The starting design was a helical minibinder of 71 residues, set against a type II toxin-antitoxin RelE/ParE family toxin from Methanomicrobia. Every structure here was predicted, and every binding outcome was computed from the modelled interface rather than measured.

Target sequence: MNSFTIKIREPAEKRLRKFDKNIQKRFAIKIRKLKENPDIHGKPLRGSLHGYWELYFENKIRIMYSIDHNEKVVVIEAIRHKNEF

Starting binder sequence: SAAERLERRLERIARRMKRTGDKEELRRLLRRALRLLRRYERRYGGKSEEIERAIEQLKDLIFMLKMRVEE

This is the structural model for those sequences.
């Protein structure tokens, strides 16, 4: 009824497709939770990134997303492995 | 403080990233953020938890800019 549509930026999707299929399936299950209550399942980023959110997946993968409450859209902005940098 | 100054610069860059649809501006913002990262890690790396948290925010911002530029 008030569920959110999940969109993934193309470069983030390309990174996701490089994981094996079992990880991709578990990722899809994890982000599906964002369809109902995206502001409960993740943590808001502070400071300069205010307005963005984070969700950890598999301990080492950081999912960064934004929420558009008017359009009811969650955008997966970036998928970053913890060791990248 | 150095951390507060960095955070203000990051906020300005993030605000521009959200508003712009111009890939050339996104590339300029990415270059600025990368220069800040090199400068701050060199000068302040490991100096305090406050500055380390600000540097982590900068790394997150850089990654978001990379995604936007690649799109």
């Amino acid at each position: 009824m008030n569920s959110f549509t999940i969109k993934i930026r193309e470069p983030a999707e390309k990174r996701l497709r490089k994981f094996d299929k079992n990880i991709q399936k578990r990722f899809a299950i994890k982000i599906r939770k964002l369809k109902e209550n995206p502001d409960i399942h993740g943590k808001p980023l502070r400071g300069s990134l205010h307005g963005y959110w984070e969700l950890y997946f598999e301990n080492k993968i950081r999912i960064m997303y934004s929420i558009d409450h008017n359009e009811k859209v969650v955008v997966i902005e970036a998928i970053r492995h913890k060791n990248e940098f | 403080s150095a951390a507060e100054r960095l955070e203000r610069r990051l906020e300005r860059i993030a605000r521009r990233m959200k508003r712009t649809g111009d890939k050339e501006e996104l590339r300029r913002l990415l270059r600025r953020a990368l220069r800040l990262l090199r400068r701050y890690e060199r000068r302040y790396g490991g100096k305090s938890e406050e500055i380390e948290r600000a540097i982590e925010q900068l790394k997150d911002l850089i990654f978001m800019l990379k995604m936007r530029v690649e799109e």

Helix 3 of the binder made most of the interface. Its E56 and D60 formed salt bridges with target R80, while K59, I62 and F63 gathered around target F85. Farther along, binder M64 lay against target Y52 and the target's own M64, and the binder's C-terminal end reached target R9 and P11. Helix 1 rested on target S48 and Y52. This design was the first parent, and each variant was compared with the parent of the moment.

The first variant was K59->E + E71->R. Binder K59 had rested on target F85, and E71 had lain against target R9 and P11, with a salt bridge to R9. Predicted binding was reduced, and the binder could not be placed reliably. An arginine facing target R9 may have been repelled, but either charge reversal could have been responsible.

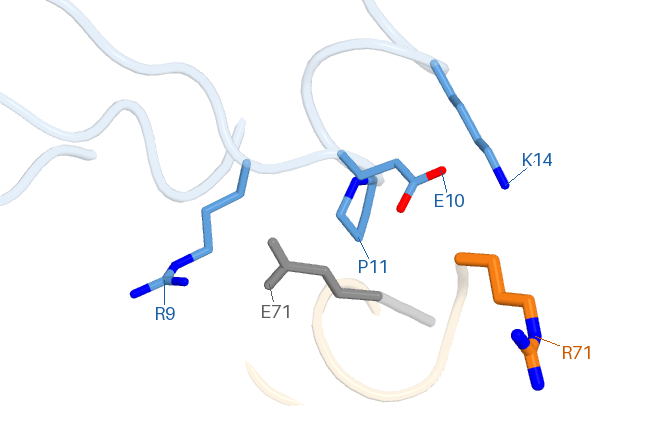
Binder E71->R beside target R9, E10, P11 and K14, with the old side chain in gray, the new one in orange and target residues in blue. Each close-up shows one of several predicted models, with close polar atoms joined by dashes; the text follows the consensus of the predictions, so the two can differ.

L10->W + K59->A enlarged a helix 1 residue touching target S48 and shortened the lysine on target F85. The pair was predicted to diminish binding. No dependable complex emerged, so crowding by the tryptophan could not be distinguished from loss of the lysine contact.

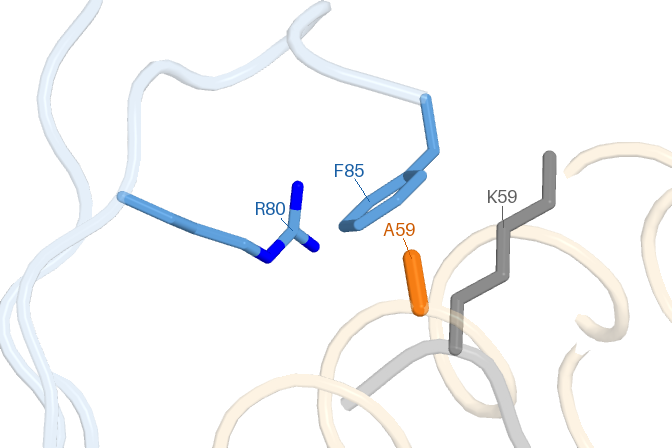
Binder K59->A near target R80 and F85.

K59->W + M64->F put aromatic rings on helix 3, where the lysine had met target F85 and the methionine target Y52 and M64. Predicted binding fell, and the binding geometry was uncertain. One or both rings may have been too bulky.

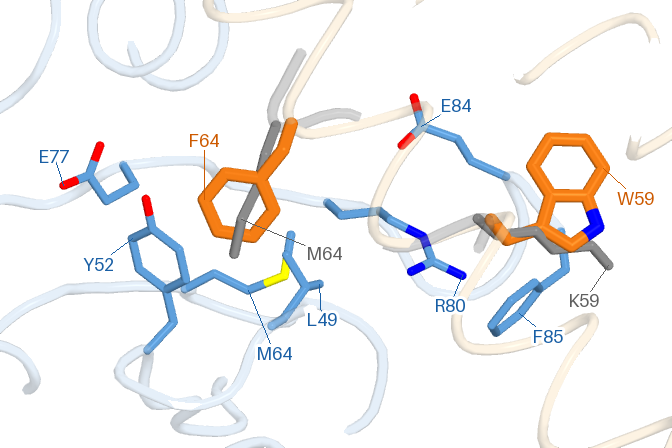
Binder M64->F and K59->W among target residues including Y52, M64, R80 and F85.

E11->Q + E71->S removed two acids, one grazing target S48 and the other paired with target R9. Predicted binding was essentially unchanged, and the parent was kept. Binder Q11 settled against target S48, while S71 only brushed target R9 and P11. Either the terminal salt bridge was dispensable here or the closer helix 1 contact offset its loss.

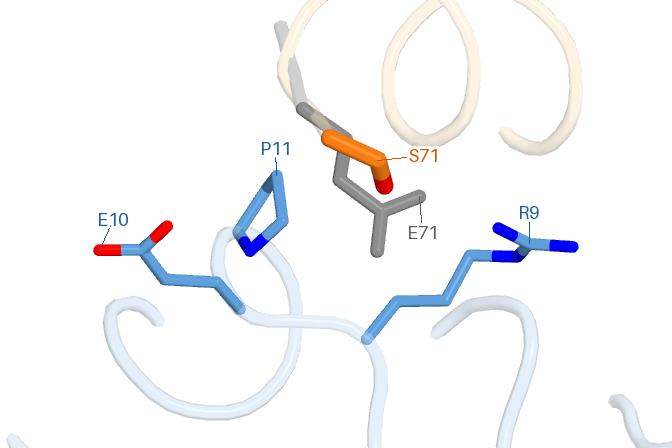
Binder E71->S near target R9, E10 and P11.

In K66->E + E71->Y, the old lysine had only skimmed target F85, and the old glutamate had held target R9. This variant reduced predicted binding. With no trustworthy placement of the binder, the cause remained open.

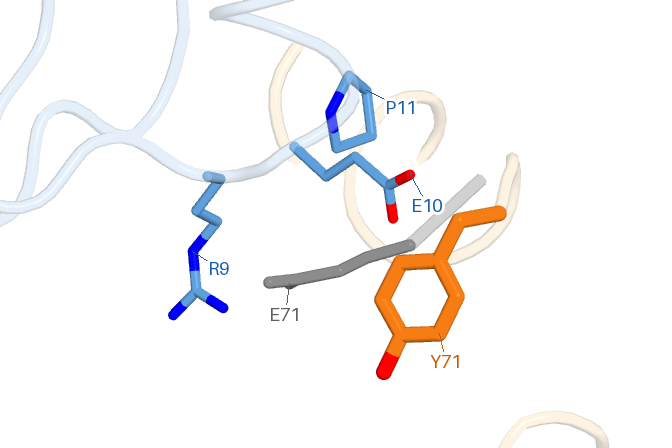
Binder E71->Y near target R9, E10 and P11, with the variant superimposed on the parent's pose.

Q57->L + E71->Y combined the same replacement beside target R9 with the removal of a glutamine hydrogen-bonded to target S48. Binding was predicted to diminish, again without a reliable complex. The tyrosine common to both variants was a plausible cause, though it was not tested alone.

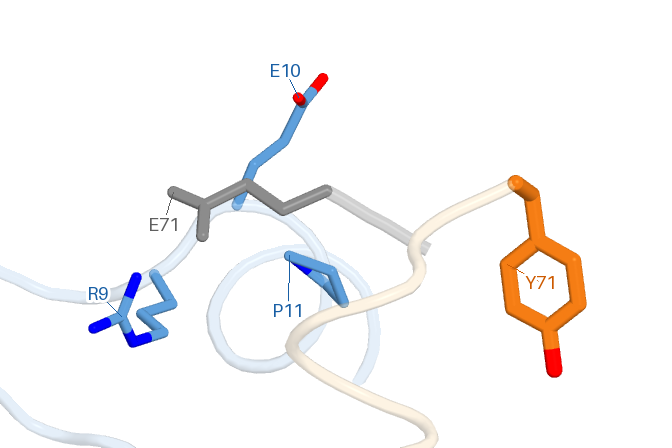
Binder E71->Y from this variant, overlaid on the parent's pose beside target R9, E10 and P11.

M17->F + K18->R changed adjacent helix 1 residues that both leaned on target Y52. Predicted binding improved, and the variant became the parent. Both new side chains kept that contact, and R18 added hydrogen bonds to the backbone of target S48 and H50. Binder E11 now hydrogen-bonded to target S48 in place of binder Q57, and binder L37 reached target F85. Arginine can donate several hydrogen bonds at once and may have secured this target loop, although the phenylalanine could also have contributed.

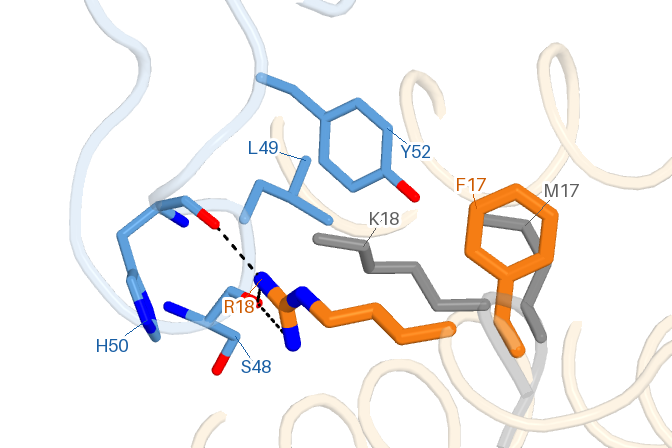
Binder K18->R and M17->F with target S48, L49, H50 and Y52.

E71->K was tried alone. In the new parent, the glutamate contacted target R9 and P11 as before and also hydrogen-bonded to the backbone of target E10. The mutation reduced predicted binding. The lysine gave up those contacts and merely grazed target K14, suggesting that a positive charge suited this basic patch poorly.

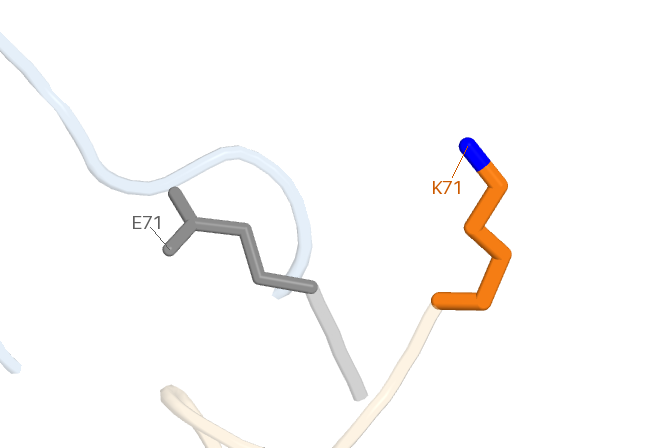
Binder E71->K, with the parent superimposed on the new pose and no target residue near enough to show.

L61->V + E71->Q trimmed a leucine touching target L49 and neutralized the partner of target R9. Predicted binding was reduced. Binder V61 still met target L49, and Q71 held target R9 through a hydrogen bond instead of a salt bridge. Hydrogen bonds from binder E11 to target S48 and from binder Q57 to the target R46 backbone disappeared. These losses or the missing charge could have accounted for the result.

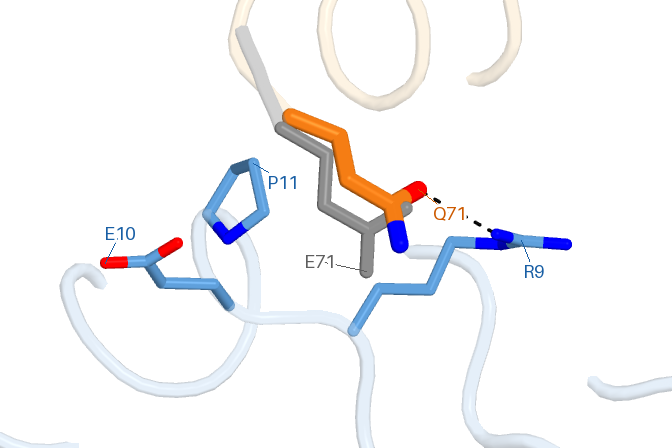
Binder E71->Q beside target R9, E10 and P11.

F63->I replaced a ring lying against target R80, E84 and F85. This single mutation was predicted to boost binding and was carried forward. The isoleucine retained those neighbours and also reached target M64, while binder K59 came to rest on target R80. A compact, branched side chain probably fitted this site more closely than a flat ring.

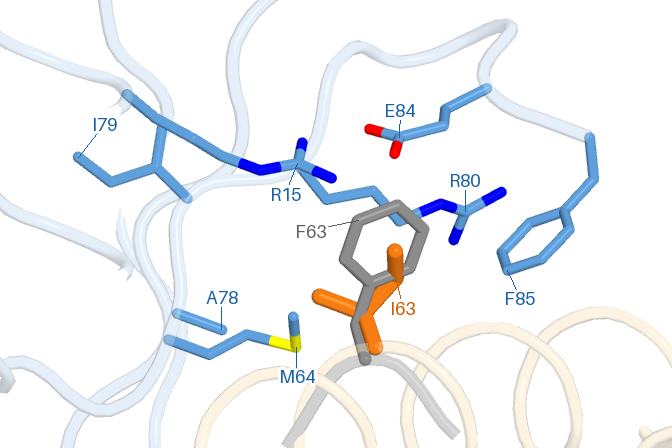
Binder F63->I among target residues including M64, R80, E84 and F85.

E11->F + K59->R altered the glutamate hydrogen-bonded to target S48 and the lysine lying across target R80 and F85. Predicted binding declined. Binder F11 kept only a hydrogen bond from its backbone to target S48, and R59 had the same neighbours as the lysine. The lost side-chain hydrogen bond was one possible cause, and a bulkier positive group beside target R80 was another.

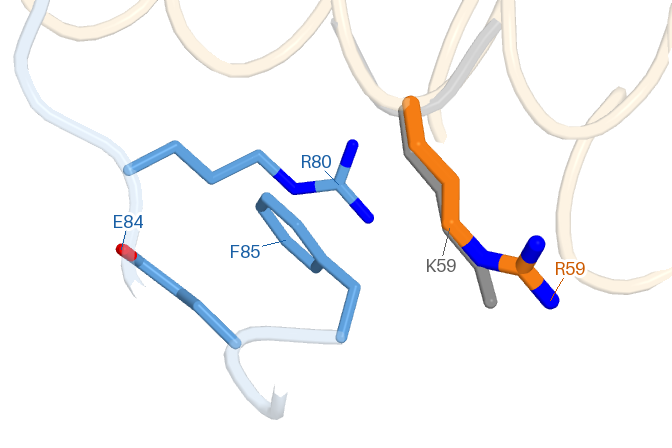
Binder K59->R beside target R80, E84 and F85.

In R68->E + E70->Y, the old arginine had sat against the like-charged target R9, and the old glutamate against target P11. The result was reduced predicted binding. Locally the chemistry looked favorable, since binder E68 formed a salt bridge with target R9 and Y70 touched target P11 and K14. However, binder E11 and Q57 lost their hydrogen bonds to the target's S48 loop, perhaps because the binder had shifted.

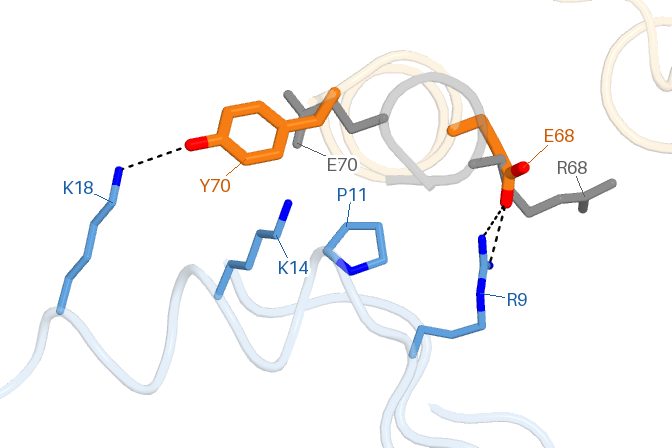
Binder E70->Y and R68->E with target R9, P11, K14 and K18.

R53->E + D60->N changed an arginine with no consistent target contact and an aspartate salt-bridged to target R62 and R80. Predicted binding was improved, and both mutations entered the parent. Binder N60 hydrogen-bonded to target R80 and stayed against target M64, while E53 lightly touched target R46. An acid may have suited the surroundings of R46 better, and a neutral amide may have been less costly to bury than aspartate. The contacts alone did not explain the gain, since the aspartate's salt bridges and the hydrogen bonds of binder E11 were lost.

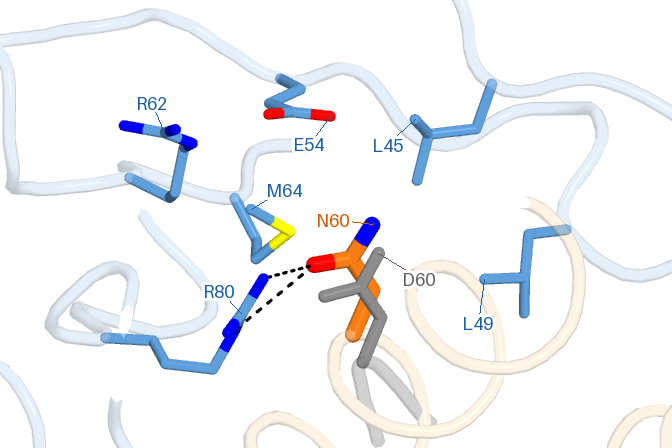
Binder D60->N among target residues including E54, R62, M64 and R80.

R68->D reversed the charge next to target R9, this time with no accompanying mutation. It was predicted to diminish binding. The aspartate did pair with target R9, but binder E71 no longer lay against that residue, and binder F17 left target Y52. The long arginine may have offered more to nearby target Y52 and E77 than it cost in repulsion.

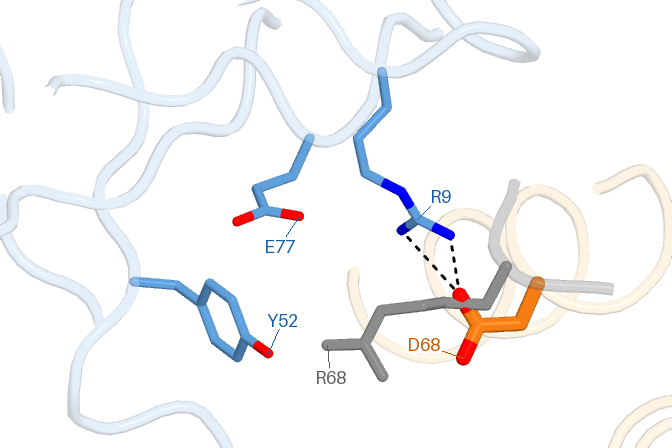
Binder R68->D with target R9, Y52 and E77.

E25->A + L61->V combined a helix 2 position lacking any regular target contact with the leucine on target L49. Predicted binding improved, making this the parent. Binder A25 stayed clear of the target and V61 remained on target L49. Elsewhere, binder E7 gained a salt bridge with target R46, and E11 again hydrogen-bonded to target S48. The smaller valine may have let helix 1 settle, but it had also appeared in a variant with reduced predicted binding, so the accompanying mutation or the different parent probably mattered.

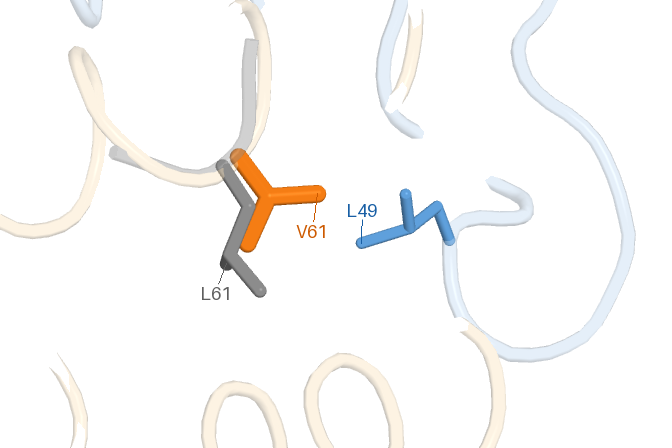
Binder L61->V beside target L49.

N60->G removed a side chain that hydrogen-bonded to target E54 and R80 and rested on target M64. Predicted binding stayed about the same, and the parent kept its asparagine. The glycine made only glancing contact with target M64 and R80, while binder Q57 regained its hydrogen bond to the target R46 backbone. The amide's interactions apparently brought little net benefit.

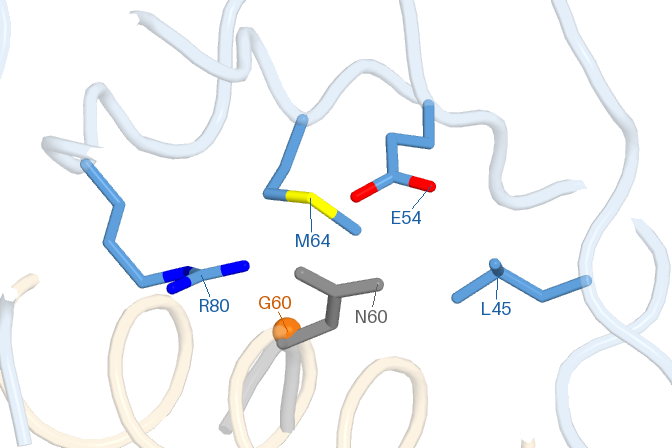
Binder N60->G with target L45, E54, M64 and R80.

F17->L + E71->N changed the ring covering target L49 and Y52 and the acid paired with target R9. Predicted binding was greatly reduced. Binder L17 had no lasting target contact, N71 only brushed target P11, and binder E7, E11 and A14 lost contacts along helix 1. Loosening two separate parts of the interface together may explain the size of the drop.

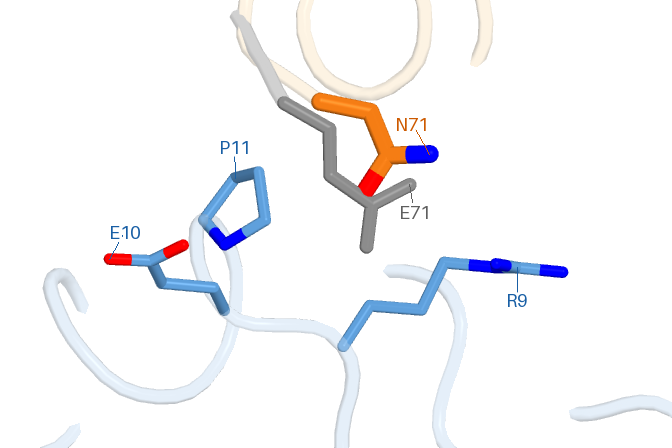
Binder E71->N near target R9, E10 and P11.

I63->F restored the original ring where isoleucine now touched target A78, R80 and F85. The reversion reduced predicted binding. Phenylalanine met target R80, E84 and F85 but not A78, and binder K66 came away from target F85. Isoleucine had thus been preferred in two backgrounds, supporting the inference that its shape fitted better.

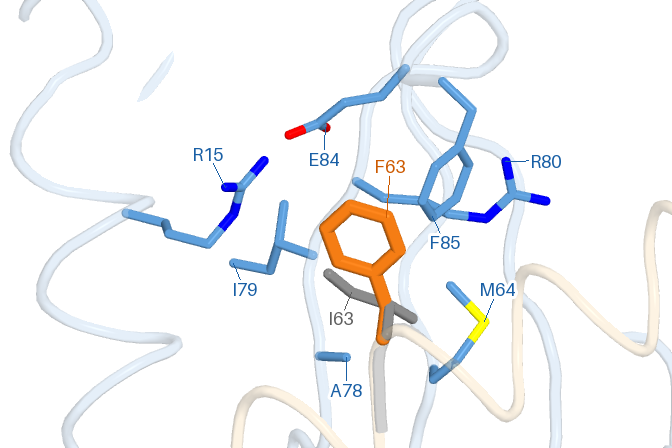
Binder I63->F among target residues including A78, R80, E84 and F85.

K59->H + M64->I replaced the lysine on target R80 and F85 and the methionine spanning target Y52, M64 and E77. The pair was predicted to diminish binding sharply. Binder H59 retained only target F85, I64 no longer reached target E77, and binder E11 and A14 lost contacts with target S48 and L49. Long, flexible side chains may have been needed at one or both positions.

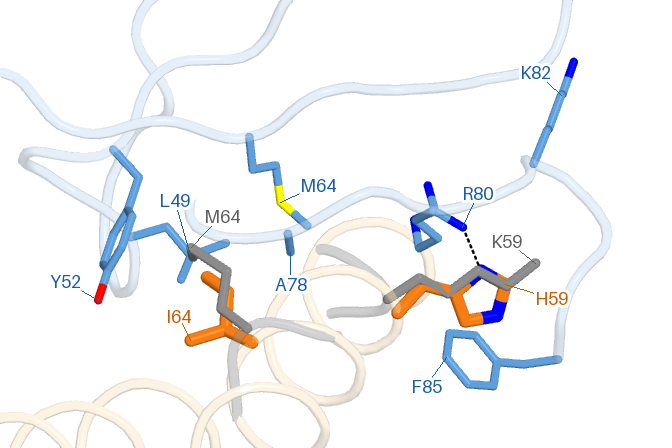
Binder M64->I and K59->H among target residues including Y52, M64, R80 and F85.

The best design overall carried M17->F + K18->R + E25->A + R53->E + D60->N + L61->V + F63->I. Its predicted binding was greatly improved over the start, and its interface was modelled with confidence.

Final binder sequence: SAAERLERRLERIARRFRRTGDKEALRRLLRRALRLLRRYERRYGGKSEEIEEAIEQLKNVIIMLKMRVEE

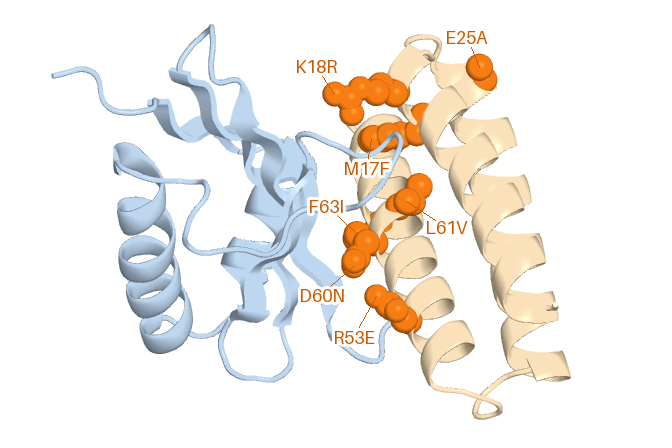
The whole final complex, with the target in pale blue, the binder in pale orange and side chains that differ from the start as orange spheres.

The predictions favored a largely nonpolar face on helix 3, with binder V61 on target L49, M64 across target Y52, M64 and E77, and M67 against target P11, A12, R15 and A78. Binder L34, L37, I62 and I63 surrounded target F85. The clearest preference was for isoleucine over phenylalanine at position 63. On helix 1, the favored pairing was an aromatic F17 over target L49 and Y52 with an R18 able to hydrogen-bond to the backbone of target S48 and H50.

Around this core, the favored design offered acids to the target's arginines: binder E7 and E53 to R46, E56 to R80, and E71 to R9. Charge matching had limits, however. Binder position 60 did not need an acid and tolerated asparagine or glycine. Position 68 did better as arginine despite neighbouring target R9, and in the final complex it hydrogen-bonded to target Y52 and formed a salt bridge with target E77.

The predictions argued against an acid at binder position 68, a positive charge at 71 and phenylalanine at 63. They also favored keeping the long side chains of binder K59 and M64, although those were only ever changed alongside another mutation. Above all, they favored a binder that held the target's S48 loop, F85 patch and R9 end together.